Designing a nanobody against a Paracoccaceae DUF306 protein

Our target, from a DUF306 domain-containing protein: MRPVFYAGIALGLAGNAWADASRFDGTYRINPDHQGCIVGEGDVVGAAFRIADGQLTSIESTCTLANPTNIRDMDAMLFDLECSGEGMEWSDRVFMMKKDDGSLLQVVDGMDFTYPPCTE

Our starting binder, a nanobody: QVQLQESGGGLVQAGGSLRLSCAASGNIPFLNPMGWYRQAPGKEREFVAAIPLSKSTKYADSVKGRFTISRDNAKNTVYLQMNSLKPEDTAVYYCASIMLGYWGQGTQVTVSS

The two are predicted to dock like this:
Amino acid sequence: MRPVFYAGIALGLAGNAWADASRFDGTYRINPDHQGCIVGEGDVVGAAFRIADGQLTSIESTCTLANPTNIRDMDAMLFDLECSGEGMEWSDRVFMMKKDDGSLLQVVDGMDFTYPPCTE
Amino acid sequence: QVQLQESGGGLVQAGGSLRLSCAASGNIPFLNPMGWYRQAPGKEREFVAAIPLSKSTKYADSVKGRFTISRDNAKNTVYLQMNSLKPEDTAVYYCASIMLGYWGQGTQVTVSS
């Protein structure tokens, strides 16, 4: 037995590149059937969310993309979305993948969602 | 356009039960988390219950043990079972997709003493 495991990803070789959520940076449309990329306004056509600086920001909540796991060769990662908003906190383990057309695929607990990118 | 439609409100005597439903129109990728909020006349809207996709449900202290939130993903519907109702539960109840900023129009719940 011996799982002399290297402590996490402390080995530098796997450093920033595979912990880096910036590949998903962008603004994404919440409803794919509507134009518009309005971040920070609820109850509007064209609402969007933004990923930047390791955060996912929506109208009433902010989530940290925590505990990343890189999925090699798939432009995909697993994260804990650690969120807060409207007086509550929650967390979900999610799969995220950037599709060839720039859309963000999110998979969580047996469901999948695709968010088109904002073009502006 | 995404719409959330609440139903199931009404007038009920104290100690009674109601079940609220929140149906989401279309293919709604944004049921996480779904929640219920309520607003009584002259008061600020307050949190009641939420159900994230992990199904780790959360409740306001004032309703714990009496209310149960659940979801049916195949029907895009979230439910709030309200038991042992009290006059203090009288309010307009709103369904919400918290992360996506969508709210229903509300359904009135009135609990008579």

The site lies mostly on strands. The binder's CDR1 and CDR2 meet target M88, W90 and D92 and a hydrophobic patch of V108, M111, F113 and Y115, while CDR3 reaches target I30, S58, C63 and E86. Numbering is sequential along each chain, with no antibody scheme. Every structure and every effect on binding here is computed, not measured.

1. Swapping in L53M/L100F is predicted to strengthen binding. In CDR2, methionine keeps leucine's contacts with target V108, M111 and F113. In CDR3, phenylalanine keeps target I30 and adds F49 and Y115. The ring plausibly suits these aromatic neighbours, though either edit could be responsible. This design becomes the running best.

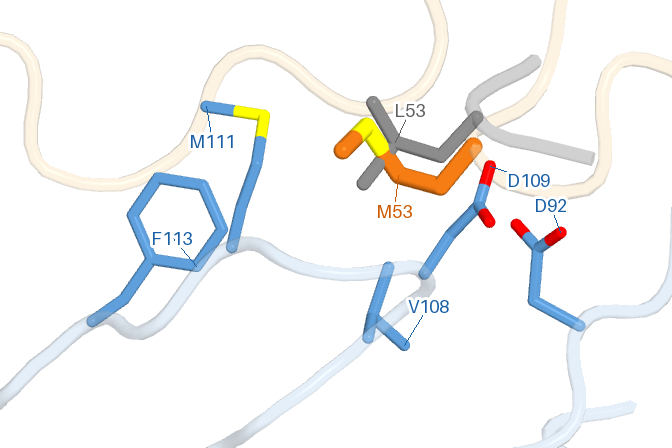
L53M beside target V108, M111 and F113, with the old side chain gray, the new one orange and target residues blue. Only one of the repeated predictions is pictured each time, with dashes for its possible hydrogen bonds; the text goes by what most predictions agree on, which may be fewer bonds.

2. One would expect the S56T design to bind just as tightly as the running best. Neither serine nor threonine makes lasting contact from this CDR2 position, which probably explains the tie. We keep serine.

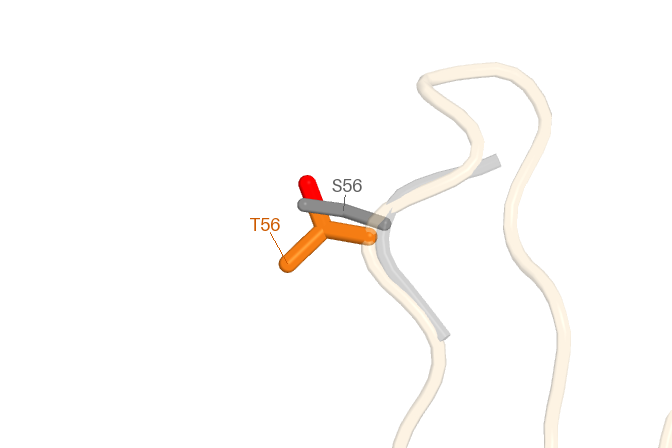
S56T, with no target residue near enough to draw.

3. P29D/F100R appears detrimental to predicted binding. CDR1's proline rests on target F113 and Y115, and CDR3's phenylalanine on target I30, F49 and Y115. Charges may suit these nonpolar surfaces poorly, but the new design cannot be placed reliably, so its contacts are unknown. We keep neither edit.

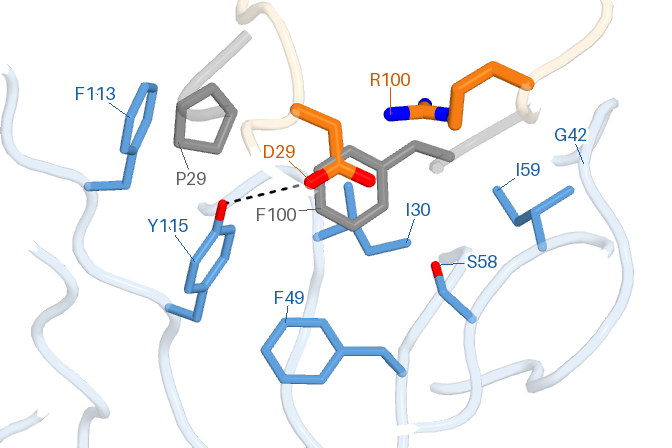
P29D/F100R with target I30, F49, F113 and Y115.

4. With F30R/K58F installed, we expect a far inferior binder. Beforehand, F30 in CDR1 touches target Y115, and K58 in CDR2 touches target M88. Afterwards, the modelled binding arrangement is too uncertain to explain the drop or single out an edit. Both are discarded.

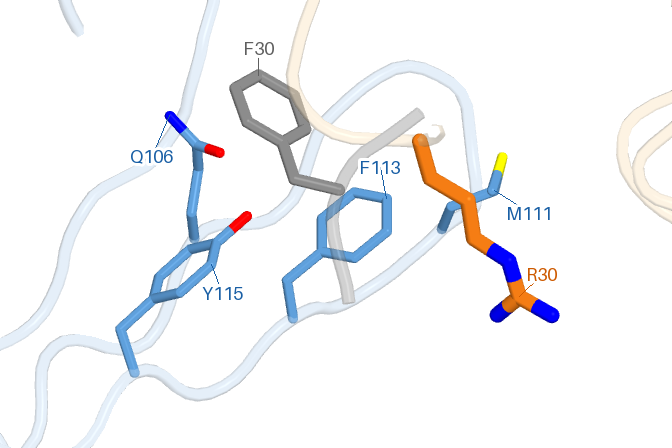
F30R with target Q106, M111, F113 and Y115.

5. N32Y/P33L on the binder: predicted binding is up on the running best. In CDR1, asparagine only grazes target D92, whereas tyrosine lies against target L81 and hydrogen-bonds to Q106. Leucine, like proline, meets target W90. Tyrosine's reach may help offset lost framework contacts with target E86, but the credit belongs to the pair. Both carry forward.

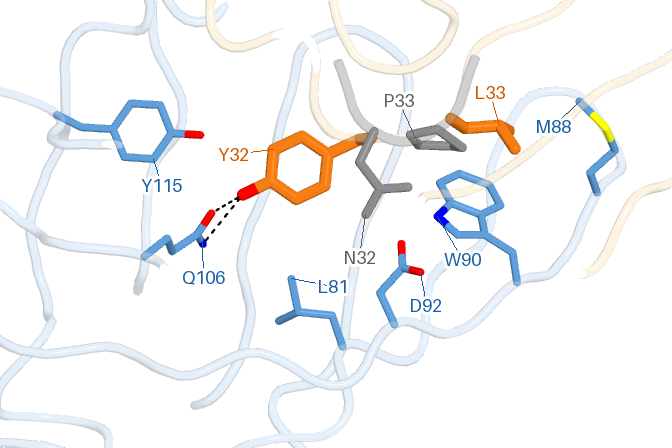
N32Y/P33L with target L81, W90, D92 and Q106.

6. Swapping in M53L/F100A is expected to weaken binding. At binder position 53, leucine keeps target V108 and adds F113, but loses M111 and D92. Alanine trades the ring's contacts with target I30, F49 and S58 for a backbone hydrogen bond with G46. Reduced packing is a plausible cause, and the running best stands.

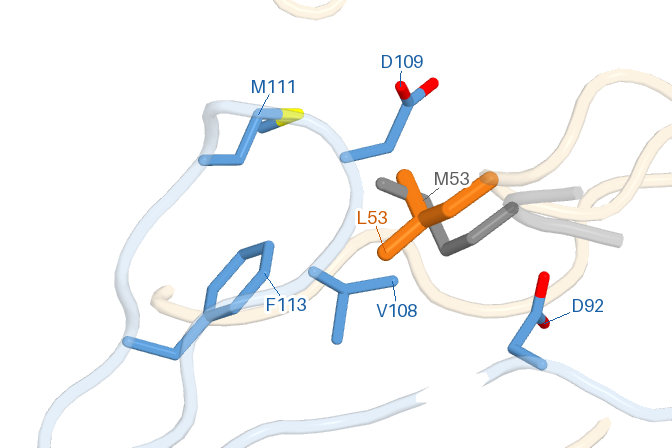
M53L with target D92, V108, M111 and F113.

7. One would expect L31M/L33N to bind more weakly than the running best. In CDR1, L31 lies against target F113 and Y115, while methionine finds no stable partner. Asparagine still meets target W90, but its polar amide may suit that ring less than leucine does. Neither edit stays.

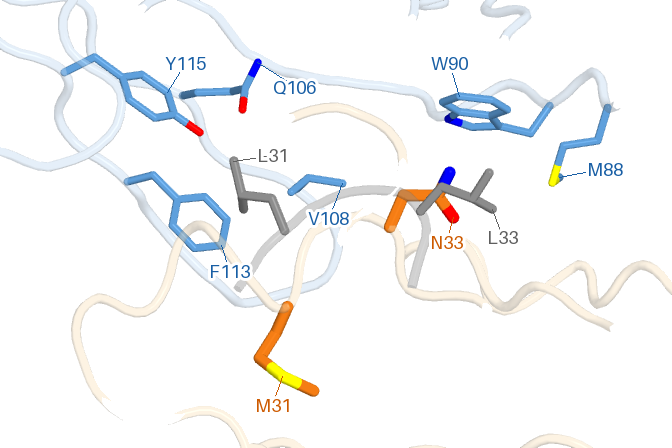
L31M/L33N with target M88, W90, F113 and Y115.

8. F30P appears beneficial to modelled binding. Phenylalanine only brushes target F113, whereas proline sits against both V108 and F113. Binder Y32 also gains target D92 and V94, although binder L31 loses target F113. Proline restricts the backbone, so it may favor a better-fitting CDR1 shape. We carry it forward.

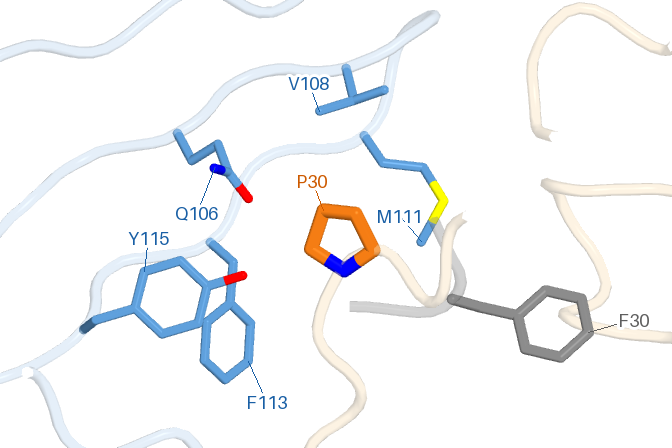
F30P near target V108 and F113, with the old binder laid onto the new pose.

9. With P29F/S54A installed, the binder is predicted to be far inferior. Proline contacts target F113 and Y115, but phenylalanine keeps only F113. In CDR2, alanine preserves the backbone hydrogen bond to target D92 but, lacking a hydroxyl, loses the bond to S91's backbone. Either loss could matter, and we drop both edits.

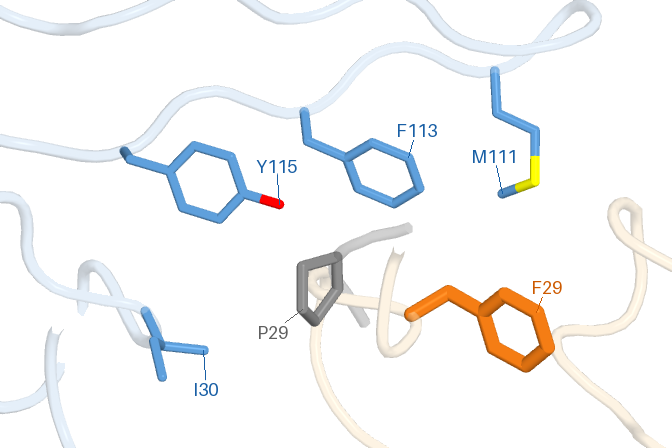
P29F with target I30, M111, F113 and Y115.

10. L33P/M99F on the binder: computed binding is sharply down. Proline keeps target W90 but loses M88. In CDR3, phenylalanine exchanges methionine's contact with target W90 for L56, S61 and C63. Binder Y32 also loses target V94 and Q106, suggesting that the new packing cannot compensate for a disturbed CDR1. The running best stands.

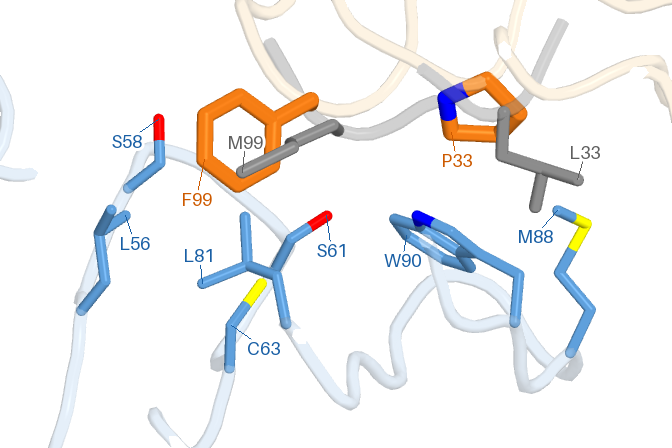
L33P/M99F with target L56, S61, C63, M88 and W90.

11. Swapping in L33F alone is predicted to leave a much weaker binder. Phenylalanine touches target M88 and W90 just as leucine does, so the local contacts don't explain it. Binder N27 and P29 lose contacts, however, hinting that the bulkier ring displaces CDR1. Leucine stays.

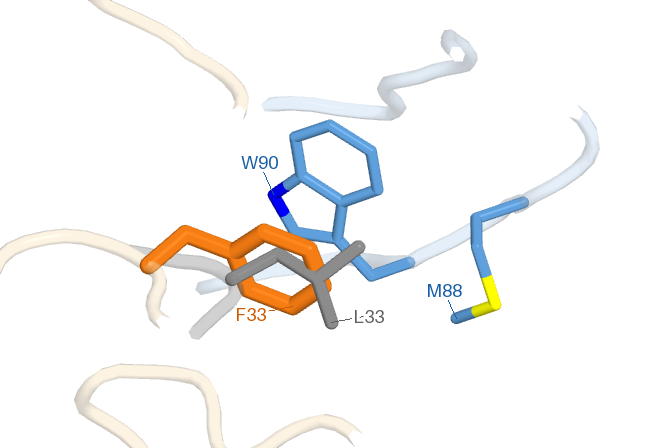
L33F with target M88 and W90.

12. One would expect K58R/I98S to bind far more weakly than the running best. Arginine exchanges lysine's contact with target M88 for a hydrogen bond to E89's backbone. In CDR3, isoleucine leans on target E86, while the smaller serine merely skims E60. Lost packing may outweigh the new bonding. We keep neither.

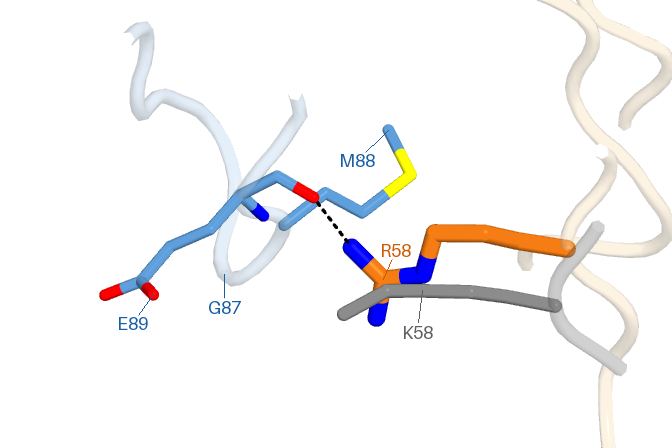
K58R with target G87, M88 and E89.

13. L33I/Y102S appears highly detrimental to predicted binding. Isoleucine, branching nearer the backbone than leucine, keeps target W90 but loses M88. In CDR3, serine gives up tyrosine's packing against target V45 and G46 and hydrogen-bonds to D43. Poorer fit at either position could be responsible. Both edits are dropped.

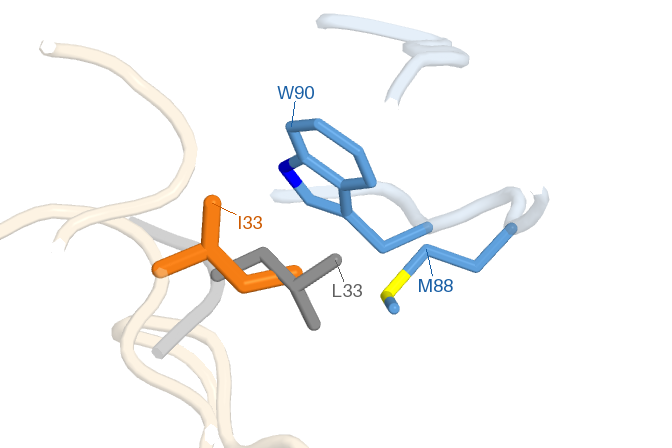
L33I with target M88 and W90.

14. With Y102W installed, we expect an equivalent binder. Tryptophan keeps target V45 and G46, adds I30 and hydrogen-bonds to V45's backbone. These extra contacts bring no clear predicted gain, so perhaps either aromatic ring suffices. We keep tyrosine.

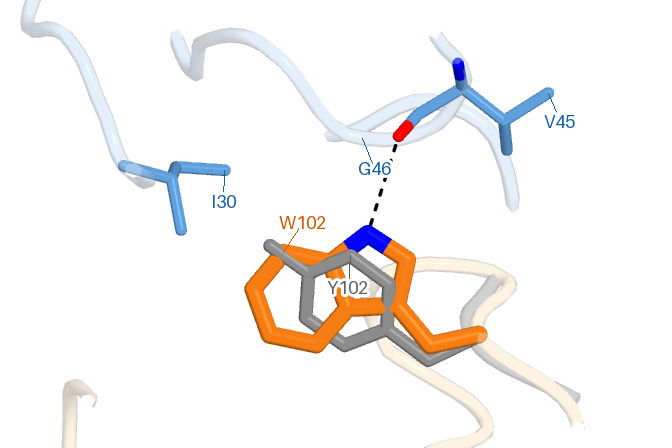
Y102W with target I30, V45 and G46.

15. G101A on the binder: modelled binding is down. This CDR3 glycine lightly touches target V45, I59 and E60, and alanine settles against E60. Meanwhile CDR1 rearranges its contacts, with binder P29 losing target Y115 and binder P30 losing target V108. The added methyl may shift how the binder sits. Glycine stays.

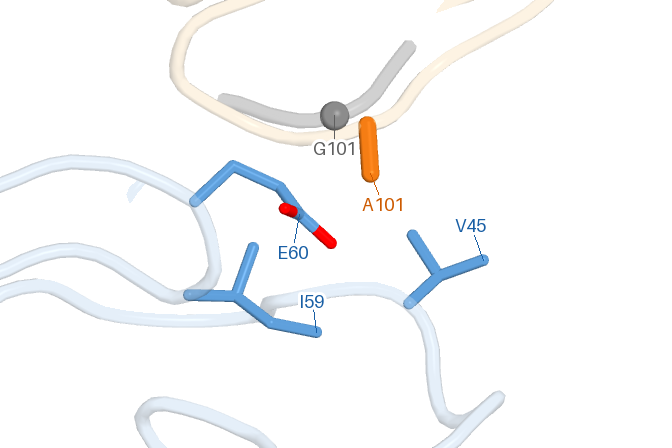
G101A with target V45, I59 and E60.

16. Swapping in I28V/S54N is predicted to give a stronger binder. In CDR1, valine, like isoleucine, hardly reaches target M111 and F113. Asparagine retains serine's hydrogen bonds with target S91 and D92. Binder M99 gains a backbone hydrogen bond to target S61, but the edited residues' own contacts don't explain the improvement. Both carry forward.

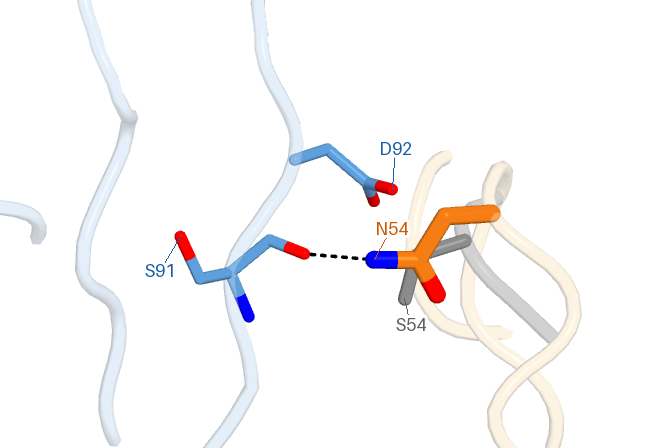
S54N with target S91 and D92.

Design 16 is the overall best, carrying I28V/F30P/N32Y/P33L/L53M/S54N/L100F. Its interface is confidently modelled, and its predicted binding is far better than the starting design's.

Here is its sequence: QVQLQESGGGLVQAGGSLRLSCAASGNVPPLYLMGWYRQAPGKEREFVAAIPMNKSTKYADSVKGRFTISRDNAKNTVYLQMNSLKPEDTAVYYCASIMFGYWGQGTQVTVSS

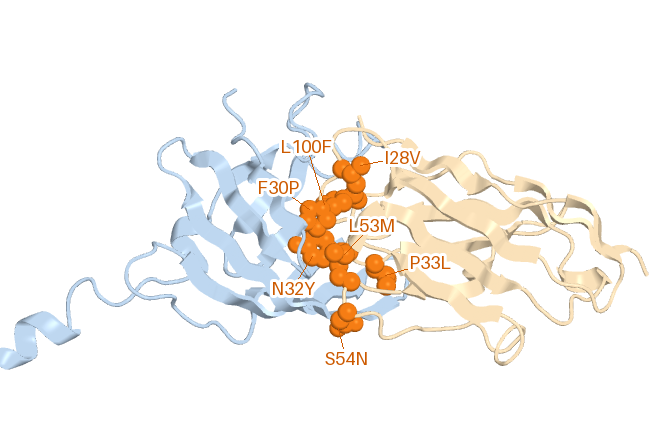
The final complex, with the target pale blue, the binder pale orange and side chains that differ from the start as orange spheres.

So what does this target want? In the binder's CDR1, the predictions favor prolines at 29 and 30 against the patch around target F113, tyrosine at 32 reaching target L81 and Q106, and leucine at 33 against target M88 and W90. In CDR2, they favor methionine at 53 beside target V108 and M111, and a small hydrogen-bonding side chain, asparagine, at 54 beside target S91. In CDR3, they favor hydrophobic I98 and M99 near target W90, aromatic F100 on target I30, glycine at 101, and tyrosine or tryptophan at 102 against target V45. Many of these preferences rest on paired edits.

Single edits argue against phenylalanine at binder position 33 and alanine at 101. Less directly, the predictions also disfavor putting charges against the hydrophobic patches, or trading CDR3's large packing side chains for small ones, even when a new hydrogen bond appears.